# Mutating a minibinder against a MarR-family regulator

The binder covers a largely helical surface of a MarR-family DNA-binding transcriptional regulator from Actinocatenispora rupis. This surface combines charged patches, a cluster of polar side chains, and a loop bearing proline and aromatic residues. Every structure and binding outcome here comes from prediction, and none from measurement.

Target sequence: MSSYMNMERVMDTPERPIGYWLRHLDTLIERRFAATLGDIGLVRRDWQVLNTVARQPRDRAGVAAALAPFWTDDERDADGVLSDLAARGWLDLGDPVTLTATGRTAYDGVAERIGRDRETLTAGLAPGEYAEVVRVLAVMAGNAERSLAC

Starting binder, 83 residues: MEEREEEIIIAILLILREAYGLSKEQLRRLRRRIEAYIREKTGGRPVTEEEFVENLEEYLAEKGLDSYAEEFRRFYEEVIRRR

This is the structural model for those sequences.
Amino acid sequence: MSSYMNMERVMDTPERPIGYWLRHLDTLIERRFAATLGDIGLVRRDWQVLNTVARQPRDRAGVAAALAPFWTDDERDADGVLSDLAARGWLDLGDPVTLTATGRTAYDGVAERIGRDRETLTAGLAPGEYAEVVRVLAVMAGNAERSLAC
Amino acid sequence: MEEREEEIIIAILLILREAYGLSKEQLRRLRRRIEAYIREKTGGRPVTEEEFVENLEEYLAEKGLDSYAEEFRRFYEEVIRRR
């Protein structure tokens, strides 16, 4: 309660710096994503495996290879996640691994809700305004990276 | 890393973050692995912008991420290259 009341009072005061808004928005986006997955009992790694399989047919090694660029060695238990999703009835662990009808429905529902979350995030922006924000942030990030390289 | 190369890497990171819902830690790892791949492939030598983009596409294809390489190429041609 106290933290919530403080947030409201701060929003009625002089503008906050860009770093505050970047951090705050990123936190809210992350919380929305986790909530969307949590509604059907999924965590991030479950979604990452589902998305990999849904995008194109792959054998088990292919699923692991697609995830390797961003998973740690400890996270590279793709077979464990695949087995769990198959136990839910969402995957058929043949060659290739595929979504079942139930799995396709679940995946499509989550993907659709993620899409609506993006639309909600950008509601009220003028056409082109979101792209301009992304462009400006990318320019500033590039400037900061060059400054740190010197 | 040159300004242009930074913008190109950020574009691919954003595409993959959106598709996979990557965490901050996963993004940092992905970035490091892409940079290591490019460094090994080029030996640290300067390359043309087109060669840099092609190396990123090859990285993605090697990992079985061909559809994202295609999406990235389209974004690069339509948004980044014109600047």

Each variant is made from, and compared with, the incumbent, the best design so far.

## A19K

Binder Ala19, in helix 1, makes backbone hydrogen bonds to target Trp47 and Asn51. With lysine here, the target is predicted to find the binder a looser partner. Lys19 loses both bonds and only grazes Asn51, suggesting that a long side chain hinders the backbone's approach.

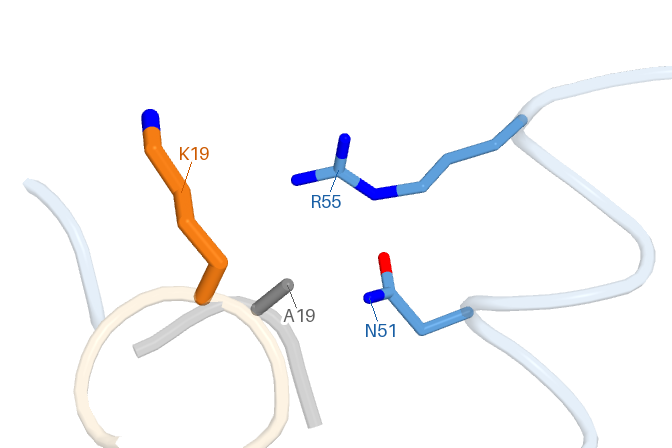
A19K beside target Asn51 and Arg55, with the old side chain gray, the new one orange and target residues blue. Here and below, any dashes link polar atoms that lie close in one sampled model; the text goes by what most predictions agree on, which may be fewer bonds.

## E18Q

Binder Glu18, in helix 1, forms a salt bridge with target Arg118. The E18Q variant is predicted to bind about as tightly as the incumbent. Gln18 merely brushes target Arg118 and Tyr130, so the bridge appears dispensable.

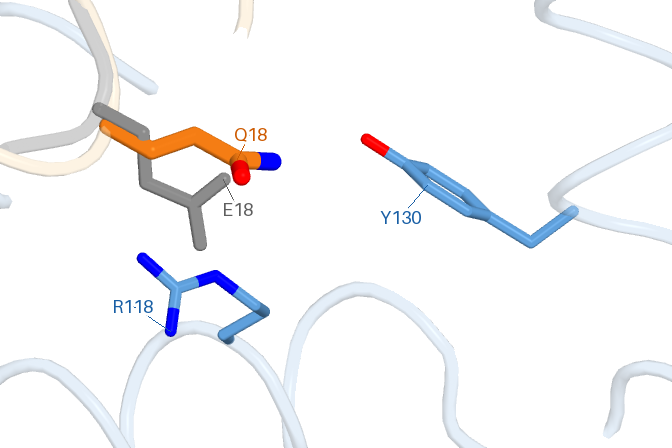
E18Q beside target Arg118 and Tyr130.

## E3Q

Binder Glu3, early in helix 1, pairs with target Arg146. For E3Q, predicted binding is essentially unchanged. Gln3 rests against target Val139 instead, which may offset the lost salt bridge.

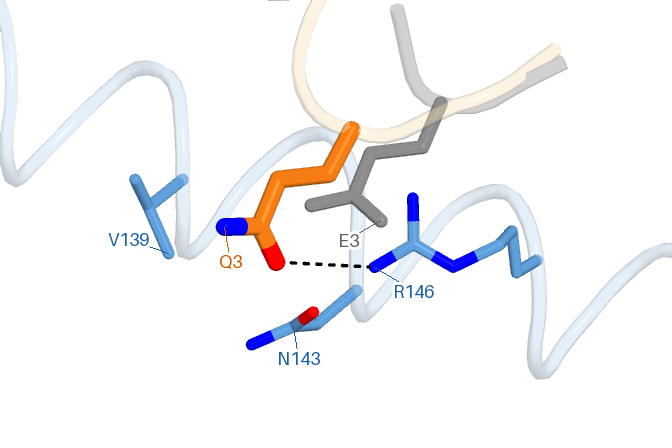
E3Q beside target Val139, Asn143 and Arg146.

## R17P

Binder Arg17, in helix 1, bridges to target Asp26 and Glu30. With proline here, the target is expected to find a far looser partner. No reliable bound structure emerges. Proline removes the positive charge and probably distorts the helix too.

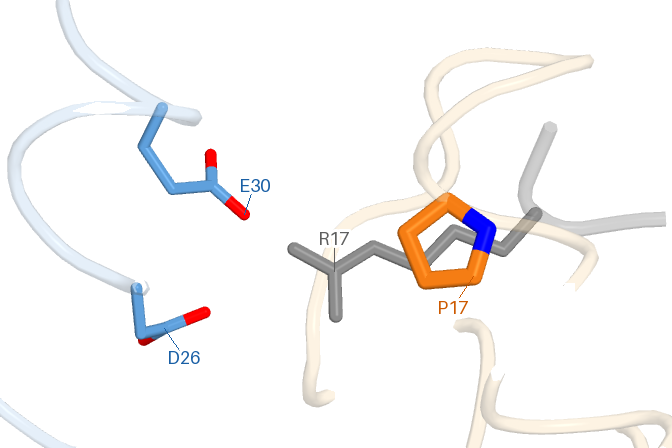
R17P beside target Asp26 and Glu30.

## E6N, Y20L and Y68Q

In binder helix 1, Glu6 lies against target Glu145, and Tyr20 nestles among target Gln48, Thr52, Leu67 and Phe70. Binder Tyr68, in helix 4, hydrogen-bonds to target Asn51 and leans on Arg55. This variant is predicted to bind far less tightly than the incumbent. Its placement is uncertain. Losing both tyrosines is a plausible cause, but no mutation can be singled out.

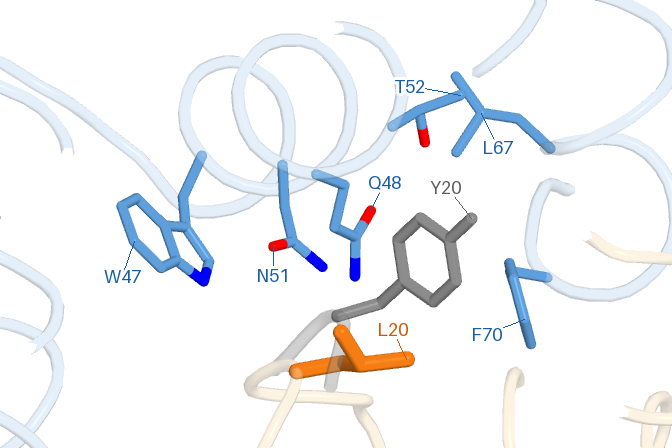
Y20L beside target Trp47, Gln48, Asn51, Thr52, Leu67 and Phe70.

## Q26W

Binder Gln26, in helix 2, hydrogen-bonds to target Gln48 and touches Phe70. For Q26W, predicted binding deteriorates sharply. The complex cannot be modelled with confidence; perhaps tryptophan is too bulky for this site.

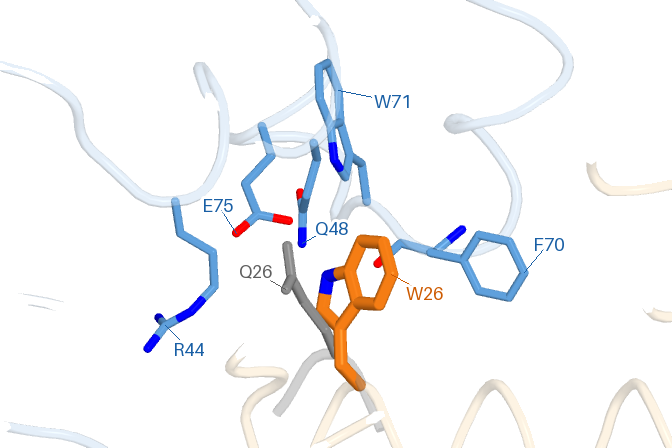
Q26W beside target Arg44, Gln48, Phe70, Trp71 and Glu75.

## E6R, E18Y and R33P

Binder Glu6 and Glu18 face target Glu145 and Arg118, respectively. Binder Arg33, in helix 2, hydrogen-bonds to the target backbone at Ala68, Pro69 and Trp71. Together, these mutations make a much looser predicted partner.

Arg6 gains a bridge to target Glu145 and Tyr18 a hydrogen bond to target Asp26, but Pro33 holds no stable contact. Lost loop bonds and a proline-strained helix may outweigh the gains.

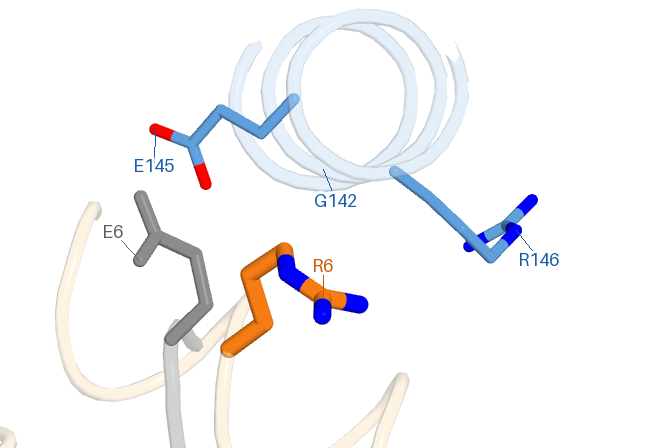
E6R beside target Gly142, Glu145 and Arg146.

## E6K

Binder Glu6 sits near the like-charged target Glu145. The E6K variant is computed to bind about as tightly as the incumbent. Lys6 hardly reaches Glu145, which now pairs with binder Arg31. The original repulsion seems to cost little.

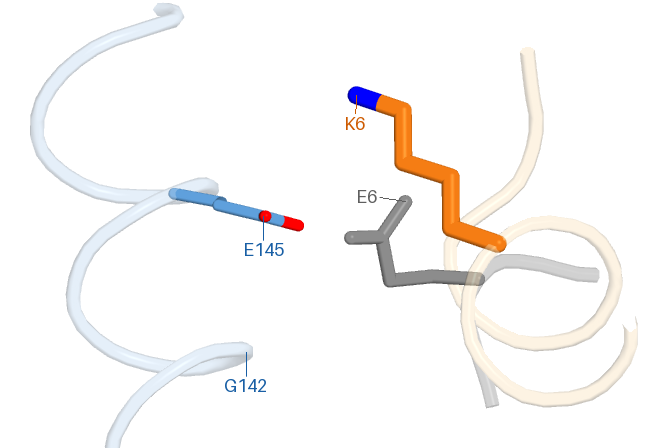
E6K beside target Gly142 and Glu145.

## S67D

Binder Ser67, in helix 4, hydrogen-bonds to target Arg55. For S67D, predicted binding improves. Asp67 lies against Arg55 and forms a salt bridge with it, while binder Glu71 loses its own. Position 67 is probably the better place for the countercharge. This variant replaces the starting design as the incumbent.

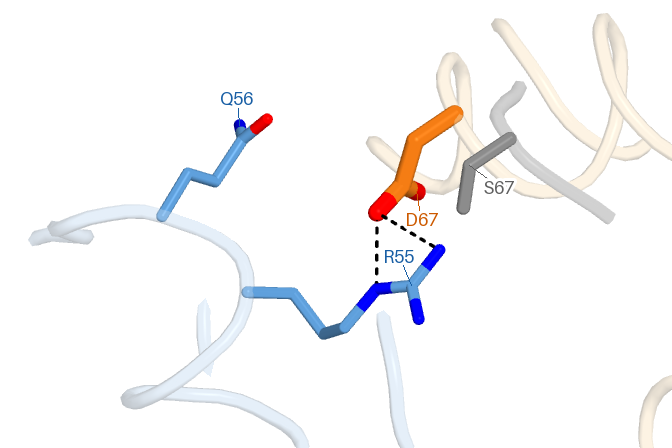
S67D beside target Arg55 and Gln56.

## Q26A, R29K and Y68I

In the incumbent, Gln26 hydrogen-bonds to target Gln48, Arg29 to the backbone of target Phe70, and Tyr68 to target Asn51 and Arg55. With all three replaced, the target is predicted to find a far looser partner. No dependable arrangement results. Alanine and isoleucine cannot make side-chain hydrogen bonds, which may contribute.

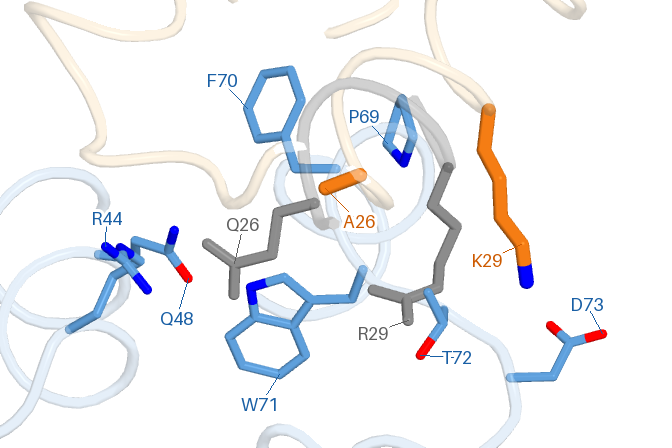
R29K and Q26A beside target Arg44, Gln48 and the Pro69 to Asp73 loop.

## R29K

Binder Arg29, in helix 2, rests on target Phe70 and Thr72 besides making its backbone bond. The variant with R29K alone is predicted to bind less tightly than the incumbent. Lys29 bonds to the backbone of target Trp71 instead, and binder Arg33 loses its bonds to target Pro69 and Trp71. Charge alone apparently does not preserve this network.

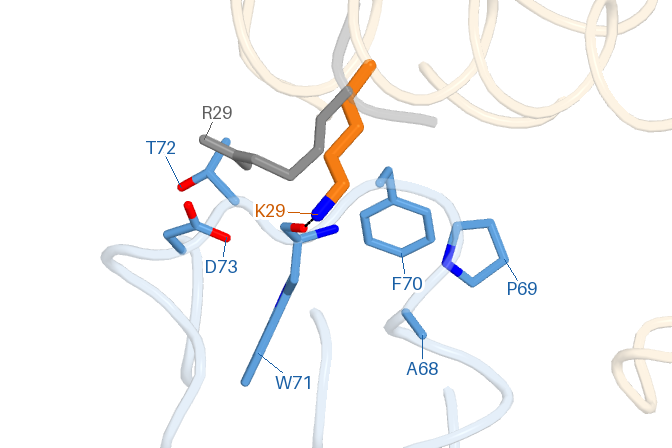
R29K beside target residues Ala68 to Asp73.

## E25K

Binder Glu25, in helix 2, has no lasting target contact. For E25K, predicted binding deteriorates. Lys25 only skims target Thr72, but binder Arg29 changes partners and binder Arg33 loses backbone bonds to the target loop, so the cost may be indirect.

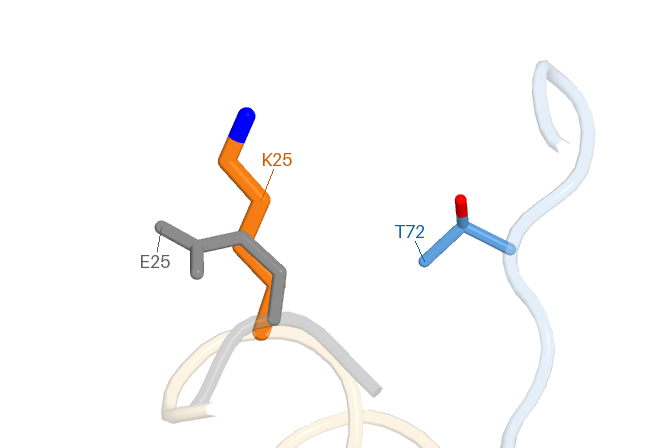
E25K beside target Thr72.

## Y20S

The incumbent's Tyr20 fits among target Gln48, Asn51, Thr52, Leu67 and Phe70. With serine here, the target is expected to find a much looser partner. Ser20 retains only the backbone bond to Gln48, probably because it is too short to fill the site.

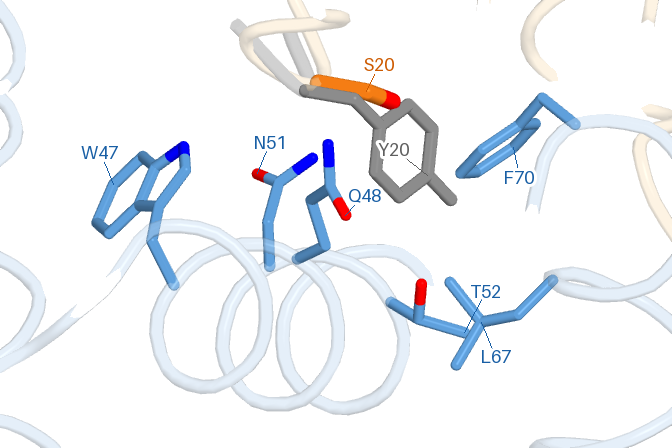
Y20S beside target Trp47, Gln48, Asn51, Thr52, Leu67 and Phe70.

## E18I, K63R and Y68Q

Binder Glu18 pairs with target Arg118, binder Lys63 in helix 3 meets target Ala66 and Pro69, and binder Tyr68 bonds to target Asn51 and Arg55. This variant is modelled as binding far less tightly than the incumbent.

Ile18 touches target Tyr130, Arg63 keeps only Pro69, and Gln68 scarcely reaches Arg55. Each variant that replaces Tyr68 fares badly, hinting that it matters, although none isolates it.

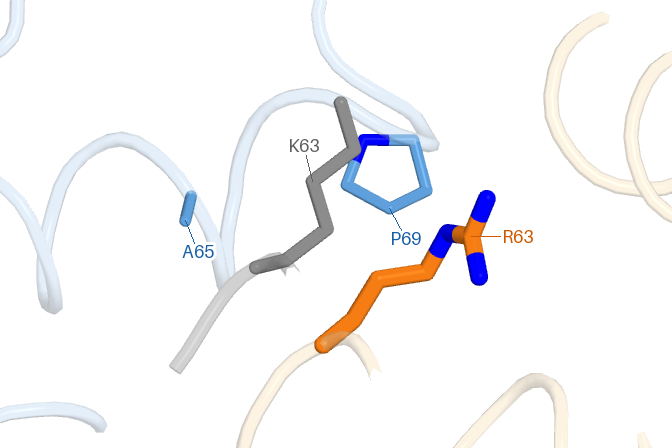
K63R beside target Ala65 and Pro69.

## D66E

Binder Asp66, in helix 4, makes no consistent target contact. For D66E, predicted binding stays about the same. The longer Glu66 just brushes target Gln56, likely too lightly to matter, and the S67D design remains the incumbent.

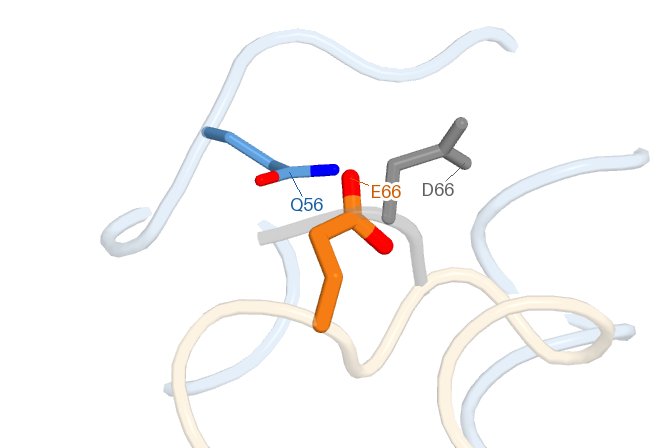
D66E beside target Gln56.

## Y20Q, E25K and V79H

Binder Tyr20 occupies the site around target Gln48, while binder Glu25 and Val79, the latter in helix 4, lack stable target contacts. With these mutations, the target is predicted to find a tighter partner, and all three pass into the new incumbent.

Gln20 stays against target Gln48, Asn51 and Phe70 and adds hydrogen bonds to Asn51 and Thr52. Unlike serine, it seems long enough to engage this polar cluster. His79 meets target Ala131, binder Ile10 gains contact with target Val134, and Lys25 only grazes target Thr72. Since E25K alone is unfavorable, the gain plausibly comes from the other mutations or the combination.

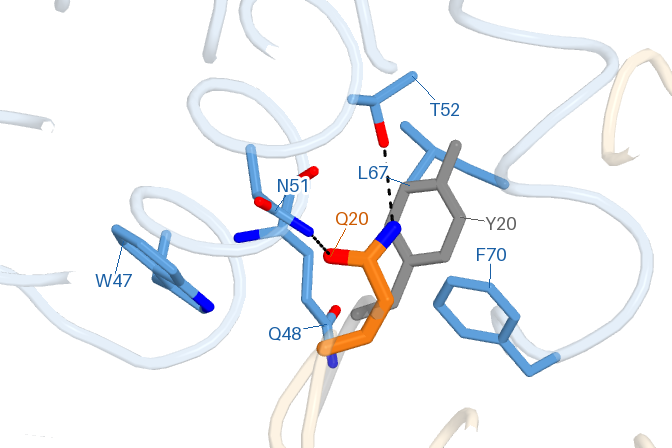
Y20Q beside target Trp47, Gln48, Asn51, Thr52, Leu67 and Phe70.

## K25R

Binder Lys25 makes only glancing contact with target Thr72. The K25R variant is predicted to bind about as tightly as the incumbent, so lysine stays. Arg25 settles against Thr72 and bridges to target Asp74, but binder Phe75 loses contact with target Tyr130; these changes may cancel.

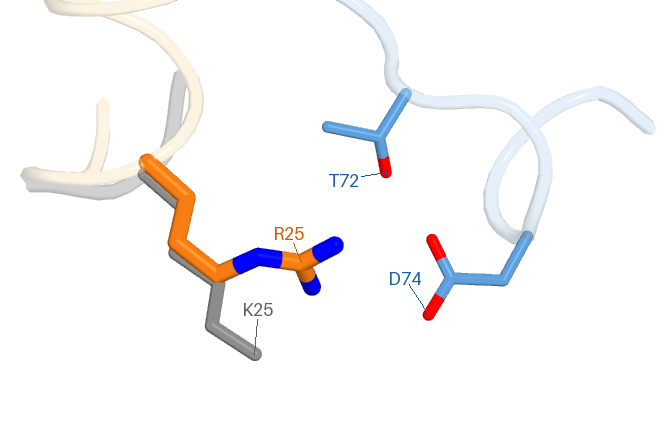
K25R beside target Thr72 and Asp74.

## The resulting design

The best design carries Y20Q, E25K, S67D and V79H, and its predicted binding is far better than that of the starting binder.

Final sequence: MEEREEEIIIAILLILREAQGLSKKQLRRLRRRIEAYIREKTGGRPVTEEEFVENLEEYLAEKGLDDYAEEFRRFYEEHIRRR

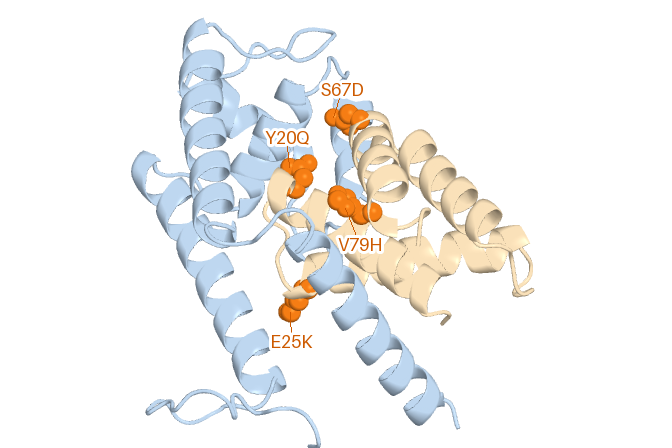
The final complex, with the target pale blue, the binder pale orange and side chains that differ from the start as orange spheres.

## What this target wants

The predictions favor a small residue at binder position 19, allowing backbone bonds to target Trp47 and Asn51. At position 20 they favor a side chain that reaches target Gln48, Asn51, Thr52 and Phe70, as tyrosine and glutamine do. Target Arg55 is best served by binder Asp67, probably helped by Tyr68. Binder Gln26, Arg29 and Arg33 appear suited to the loop around target Phe70, and binder Arg17 to the acidic target pair Asp26 and Glu30.

Charge at binder positions 3, 6 and 18 seems to matter little. The predictions argue against prolines in the contacting helices, lysine at 19 or 29, serine at 20, tryptophan at 26, and E25K on its own.